Mutating a minibinder against Ferrovibrio aspartyl-tRNA synthetase

The target is aspartyl-tRNA synthetase from Ferrovibrio.

Target sequence: MTTAQTSTRVPADLPEKGADSGLPLPRFVSLAAEKVNARTGPGSRYPIAWQYQRRGLPVEVVAEYEYWRRIRDHDGTETWVHKNLTSGRRYAVVEGGVRSLFRKPDADTEVLLTAETGVQARLRKCPDAMWCQVEIAGTKGWMPRSWLWGLYPGEVFD

Starting binder: QNPPVKVPVQPYYLVLEAIAKERIKKFAKKASPEEVEKKEEQMEEVISNIFDRLNVTGMTAEELEEEFNKLLAKQ

Folding the sequences together gives this model.
Amino acid sequence: MTTAQTSTRVPADLPEKGADSGLPLPRFVSLAAEKVNARTGPGSRYPIAWQYQRRGLPVEVVAEYEYWRRIRDHDGTETWVHKNLTSGRRYAVVEGGVRSLFRKPDADTEVLLTAETGVQARLRKCPDAMWCQVEIAGTKGWMPRSWLWGLYPGEVFD
Amino acid sequence: QNPPVKVPVQPYYLVLEAIAKERIKKFAKKASPEEVEKKEEQMEEVISNIFDRLNVTGMTAEELEEEFNKLLAKQ
Repeated sequence: MTTAQTSTRVPADLPEKGADSGLPLPRFVSLAAEKVNARTGPGSRYPIAWQYQRRGLPVEVVAEYEYWRRIRDHDGTETWVHKNLTSGRRYAVVEGGVRSLFRKPDADTEVLLTAETGVQARLRKCPDAMWCQVEIAGTKGWMPRSWLWGLYPGEVFD
Repeated sequence: QNPPVKVPVQPYYLVLEAIAKERIKKFAKKASPEEVEKKEEQMEEVISNIFDRLNVTGMTAEELEEEFNKLLAKQ
């Protein structure tokens, strides 16, 4: 709890806690490895249906069972992965076309780079409802949070 | 070239599962239930190692079996 980024999350009507972790459900996490086998059920005995191939891909944990996490991705696909292949480190994915990364949390400031939809951004902090400081390809800057998938409405952390 | 976000792999998994089940069936004719369960765990580890080490997309059933046999022999 205290080791995670400080976060304010707008929960669903009846937020649940993960049976293994005690953490909120749903919650965003990220994939911790370049290859993550995603199974049809919570255990190595269940078939592998997909293989994720992006370290840092943001996904929602929607259920927990022992060492396994049911994740939901941007496409809405739900599968099970081992908890050690998830990380509390927060990422987002750029949406809505080509988006600018700004030097300050102000769209009138210098554009440091542009990123296409689908580019992963490490979330460093989201101090208010408008802006997040993110890191893309080693460059730290600011984006409007409305351009990012991987955050709940009103979620704040720093 | 950048990999896709996720790749569907279930057809390749099902081929490997069928190979493993056939091997376990033969093994089980002369083994205890505990020995069979342990063998099943070994086979699943072999299958997982194939996915971890190889790009399975486009491999034929023969190629998958060859890799299965190679990894099984190392155990």

All structures and binding effects here, however plausible, are computed predictions rather than measurements.

Problem 1. The starting binder is the reference until a variant outranks it. Is mutating its Val9 to Ile a predicted improvement?

Solution. No, it is a large step backward. Val9, in the first helix, rests against target Ile48 and Trp50 and makes a backbone hydrogen bond with target Ala49. The variant cannot be placed reliably on the target, which suggests little room for an extra carbon.

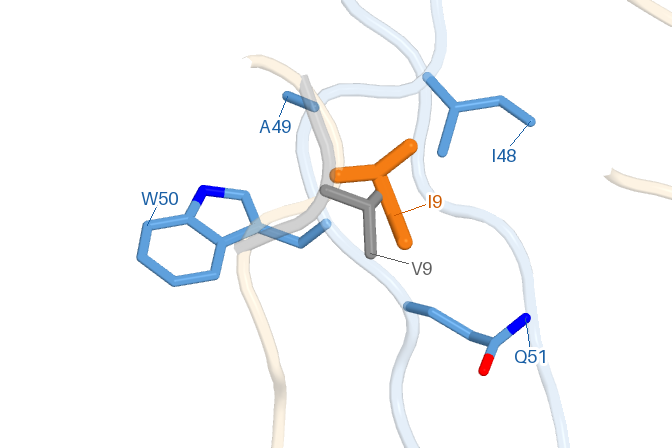
Binder Val9 to Ile, with the old side chain gray, the new one orange, and target Ile48, Ala49, Trp50 and Gln51 blue. Here and below, any dashes link polar atoms that lie close in one sampled model; the discussion ignores those that don't recur across predictions.

Problem 2. Is the binder expected to be better with Val5 to Gly and Gln10 to Val?

Solution. No, it is predicted to be much poorer. Binder Val5, in a loop, contacts target Tyr52, Arg54 and Leu57, while binder Gln10 bonds to the backbone of target Ala49. No dependable complex emerges. Glycine may sacrifice nonpolar contact, but this round cannot separate the mutations.

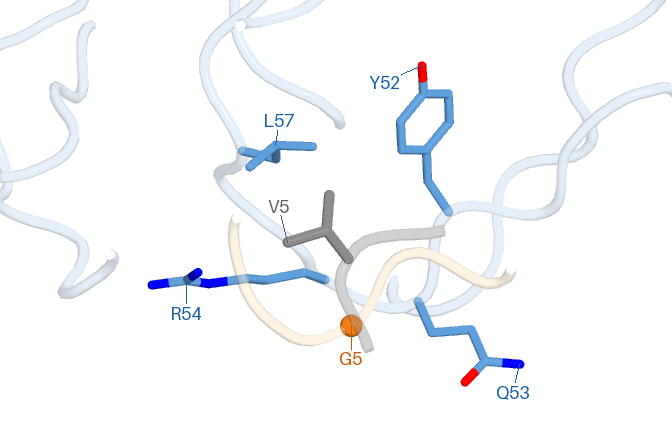
Binder Val5 to Gly, near target Tyr52, Arg54 and Leu57.

Problem 3. Does binder Tyr13 to Ser compromise predicted binding?

Solution. Yes, severely. Tyr13 reaches from the first helix to target Pro47 and Ile48. Serine is probably too small and polar to cover that patch, although the variant's placement is uncertain.

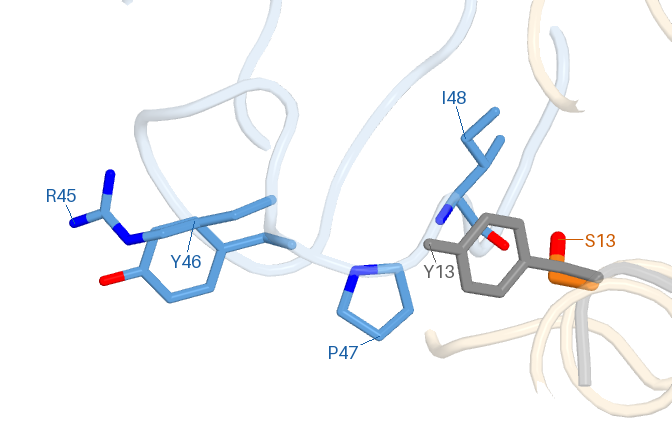
Binder Tyr13 to Ser, overlaid on the reference near target Pro47 and Ile48.

Problem 4. Do binder Lys6 to Thr and Gln10 to Val together raise, lower or preserve computed binding?

Solution. They lower it sharply. Lys6, on the binder's strand, lies along target Trp50, Tyr52 and Thr77 and forms salt bridges with target Asp73 and Asp75. The variant has no trustworthy fit. Losing the charge is a plausible cause, though Val10 may contribute.

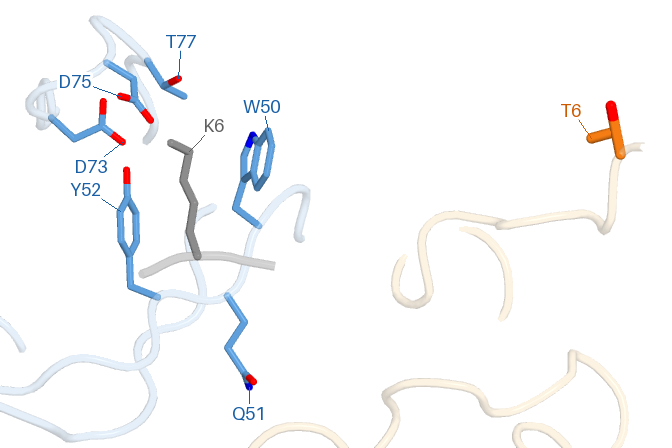
Binder Lys6 to Thr, overlaid on the reference near target Trp50, Asp73 and Asp75.

Problem 5. How would binder Ser48 to Ala and Leu54 to Thr change the modelled interaction?

Solution. They would greatly weaken it. Ser48, in the second helix, hydrogen bonds to target Arg39, while Leu54, in a binder loop, only grazes target Lys35. The missing serine hydroxyl may matter, but with paired mutations and no reliable complex, the cause stays open.

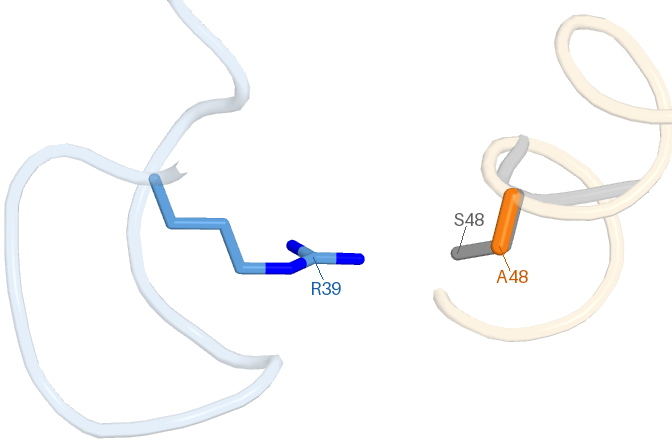
Binder Ser48 to Ala, overlaid on the reference near target Arg39.

Problem 6. Is the binder improved by Val5 to Glu and Phe51 to Leu?

Solution. It appears not; predicted binding worsens greatly. Glutamate would bring charge to the contact with target Tyr52 and Leu57, and leucine replaces a second-helix ring that meets target Ile48. The variant's position is unresolved, and either mutation could be responsible.

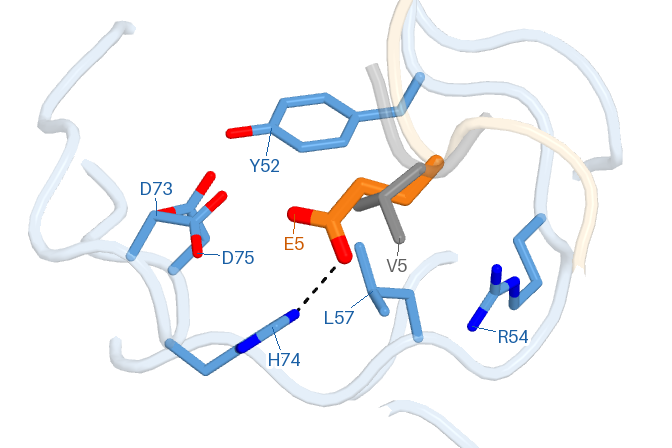
Binder Val5 to Glu, near target Tyr52, Arg54 and Leu57.

Problem 7. Is binder Asp52 to Leu a predicted improvement over the reference?

Solution. Yes, a large one, and it becomes the reference. Asp52, in the second helix, only brushes target Lys35 and Asn37, whereas leucine settles against that lysine, probably favoring its hydrocarbon stem. Binder Val9 and Gln10 also gain contact with target Ala49 and Pro47, respectively.

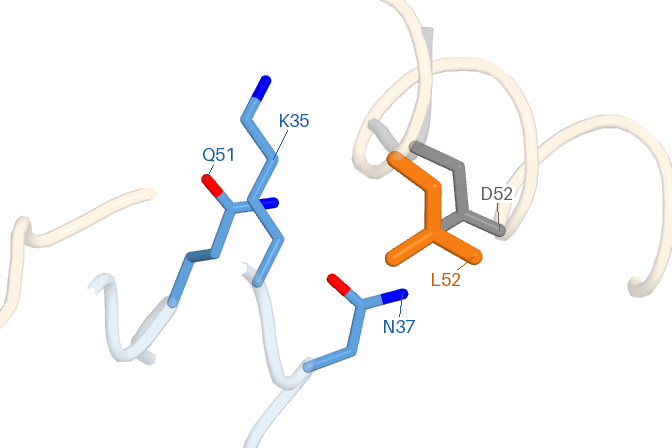
Binder Asp52 to Leu, near target Lys35, Asn37 and Gln51.

Problem 8. Do Val9 to Ala and Phe51 to Leu make a better binder than the new reference?

Solution. No, it is predicted to be far poorer. Binder Val9 now sits against target Ile48, Ala49 and Trp50, and alanine may underfill that space. No convincing complex is available to show this, and the effect of Leu51 is not isolated.

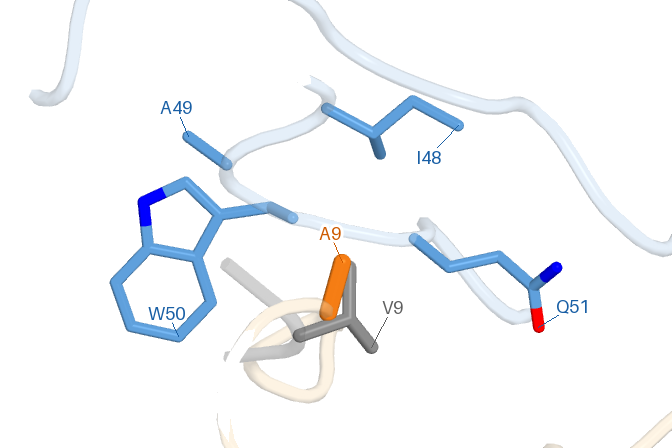
Binder Val9 to Ala, near target Ile48, Ala49 and Trp50.

Problem 9. With Leu52 in the binder, does Val9 to Ile compromise predicted binding?

Solution. Yes, heavily. Isoleucine keeps the backbone bond to target Ala49 and still meets target Ile48 and Trp50, but trades packing against Ala49 for target Gln51. Binder Gln10 loses its packing with target Pro47 and Ala49, suggesting that the extra bulk disturbs the neighboring fit.

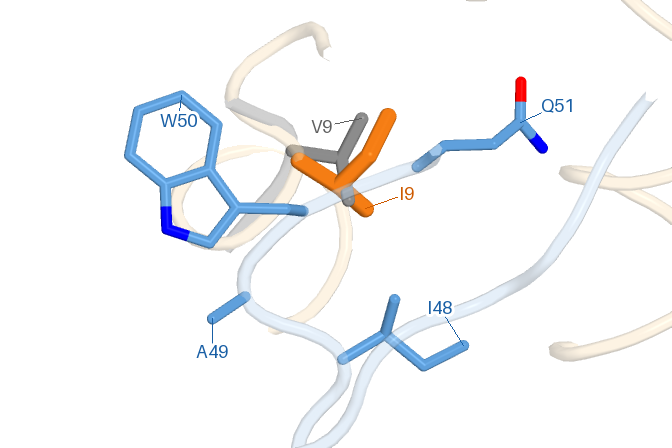
Binder Val9 to Ile, near target Ile48, Ala49, Trp50 and Gln51.

Problem 10. Do binder Tyr13 to Phe and Leu52 to Val raise, lower or preserve computed binding?

Solution. They lower it steeply. One removes a hydroxyl from the ring covering target Pro47 and Ile48, and the other shortens the side chain meeting target Lys35. Without a reliable placement, the contacts cannot show which matters.

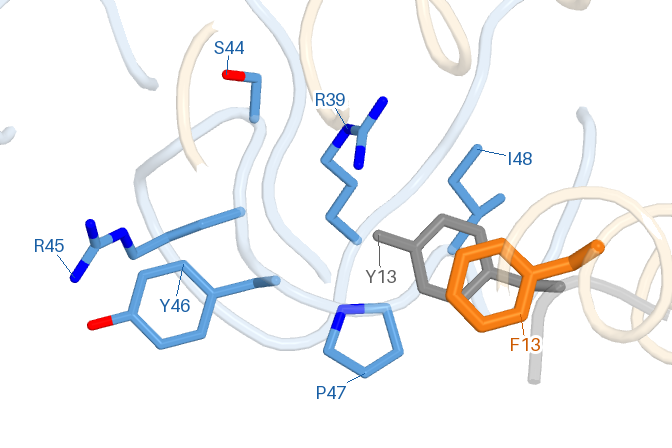
Binder Tyr13 to Phe, near target Arg39, Pro47 and Ile48.

Problem 11. How would binder Lys6 to Ile change the modelled interaction?

Solution. It would weaken it greatly, leaving no credible arrangement. Isoleucine is nonpolar like lysine's stem but cannot form salt bridges with target Asp73 and Asp75, so reach and charge probably both count.

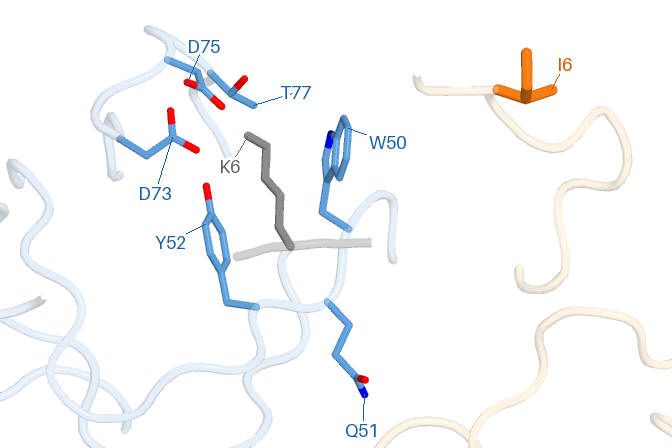
Binder Lys6 to Ile, overlaid on the reference near target Trp50, Asp73 and Asp75.

Problem 12. Is the binder improved by Gln10 to Leu?

Solution. It appears so; predicted binding strengthens, and this variant becomes the reference. In the first helix, leucine keeps the backbone bond and packing with target Ala49 but drops the contact with target Pro47. A nonpolar side chain may suit alanine better, though the contacts alone do not explain the gain.

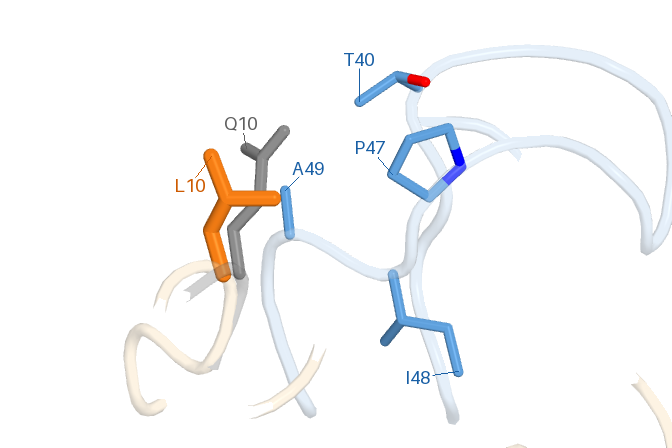
Binder Gln10 to Leu, near target Pro47 and Ala49.

Problem 13. Is binder Asn2 to Ser a predicted improvement over the reference?

Solution. No, it is about on par, so the reference keeps Asn2. Both residues only skim target Arg54, suggesting that this loop position contributes little.

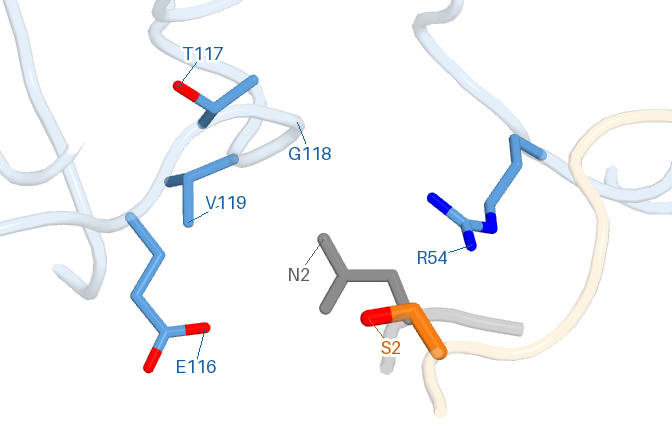
Binder Asn2 to Ser, near target Arg54 and Glu116.

Problem 14. Does Lys6 to Tyr give a better binder than the reference?

Solution. No, it is expected to bind far more poorly. Tyrosine still lies against target Trp50 and Tyr52, but loses target Thr77 and the salt bridges to target Asp73 and Asp75. As with threonine and isoleucine, the missing positive charge is a likely cause.

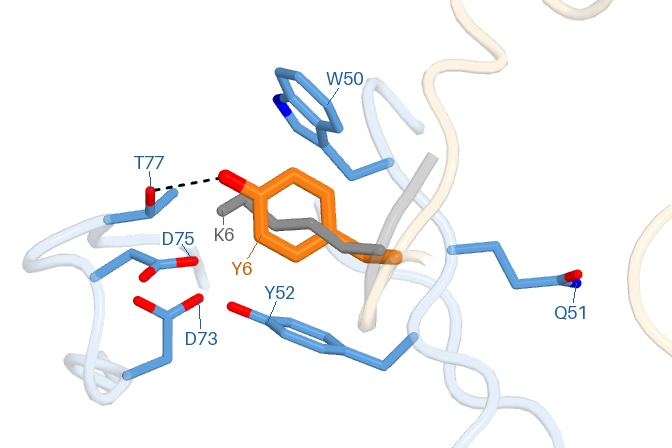
Binder Lys6 to Tyr, near target Trp50, Tyr52, Asp73 and Asp75.

Problem 15. Do binder Ser48 to Ala and Phe51 to Tyr compromise predicted binding?

Solution. Yes, badly. In this reference, Ser48 hydrogen bonds to target Asn37. Alanine removes its hydroxyl, while tyrosine adds one to the ring beside target Ile48. Either could be costly, and the variant's fit is too uncertain to decide.

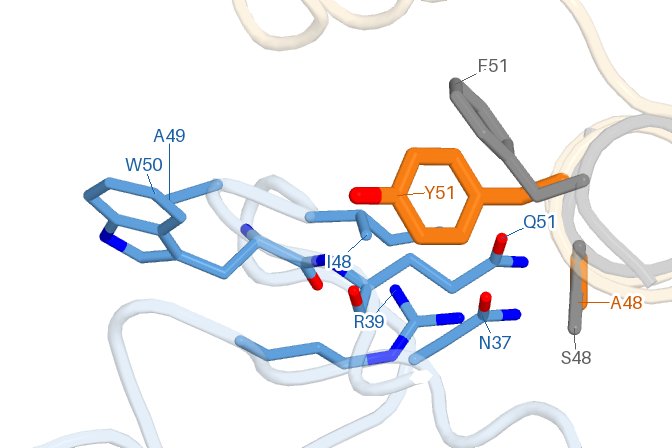
Binder Ser48 to Ala and Phe51 to Tyr, overlaid on the reference near target Asn37, Arg39 and Ile48.

Problem 16. Do binder Pro8 to Asn and Phe51 to Leu raise, lower or preserve computed binding?

Solution. They raise it, and both are kept. Asn8, on the binder's strand, retains contact with target Trp50, while Leu51 still meets target Ile48 and bonds through its backbone to target Gln51. Binder Leu52 gains a backbone hydrogen bond to target Lys35, and binder Val9 shifts its packing from target Ala49 to Gln51. The interface may settle more snugly, but neither mutation can take sole credit.

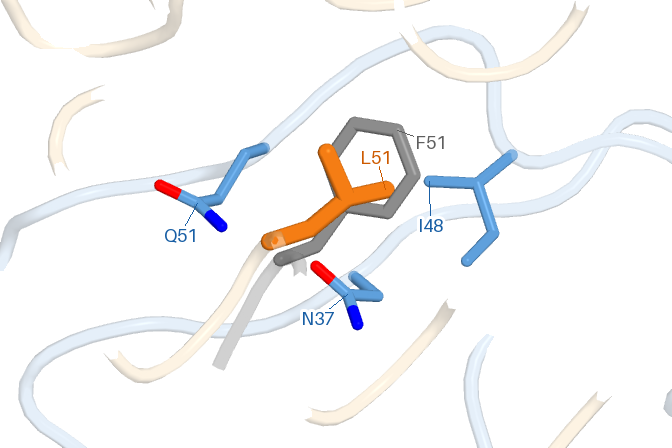
Binder Phe51 to Leu, near target Asn37, Ile48 and Gln51.

The best design carries Pro8 to Asn, Gln10 to Leu, Phe51 to Leu and Asp52 to Leu. Its interface is confidently modelled, and it is predicted to bind far better than the start.

Final binder: QNPPVKVNVLPYYLVLEAIAKERIKKFAKKASPEEVEKKEEQMEEVISNILLRLNVTGMTAEELEEEFNKLLAKQ

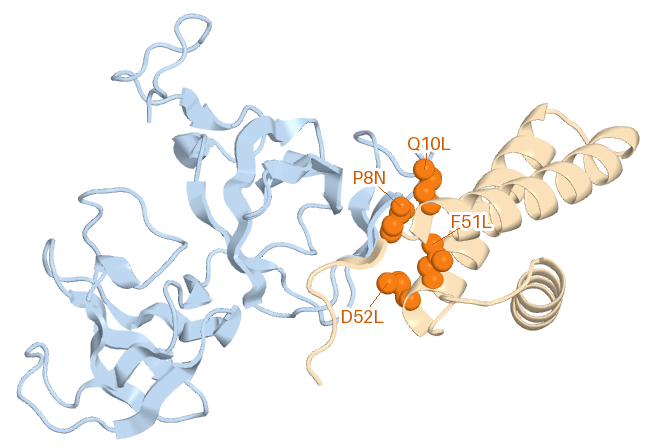
The final complex, with the target pale blue, the binder pale orange, and side chains that differ from the start as orange spheres.

The predictions favor a binder whose backbone at positions 5, 7, 9 and 10 pairs with target Gln53, Gln51 and Ala49. Along that stretch, they favor a long, positive Lys6 reaching target Asp73 and Asp75, a compact Val9 against target Ile48 and Trp50, and a nonpolar Leu10. Binder Tyr13 supplies a ring over target Pro47 and Ile48, and Leu52 suits target Lys35 far better than aspartate does.

Support for binder Val5, a hydrogen-bonding Ser48, and Asn8 with Leu51 comes only from paired mutations, and the salt bridge from binder Glu44 to target Arg39 is untested. The predictions argue against removing the charge at binder position 6, enlarging or probably shrinking position 9, and putting a small polar residue at position 13.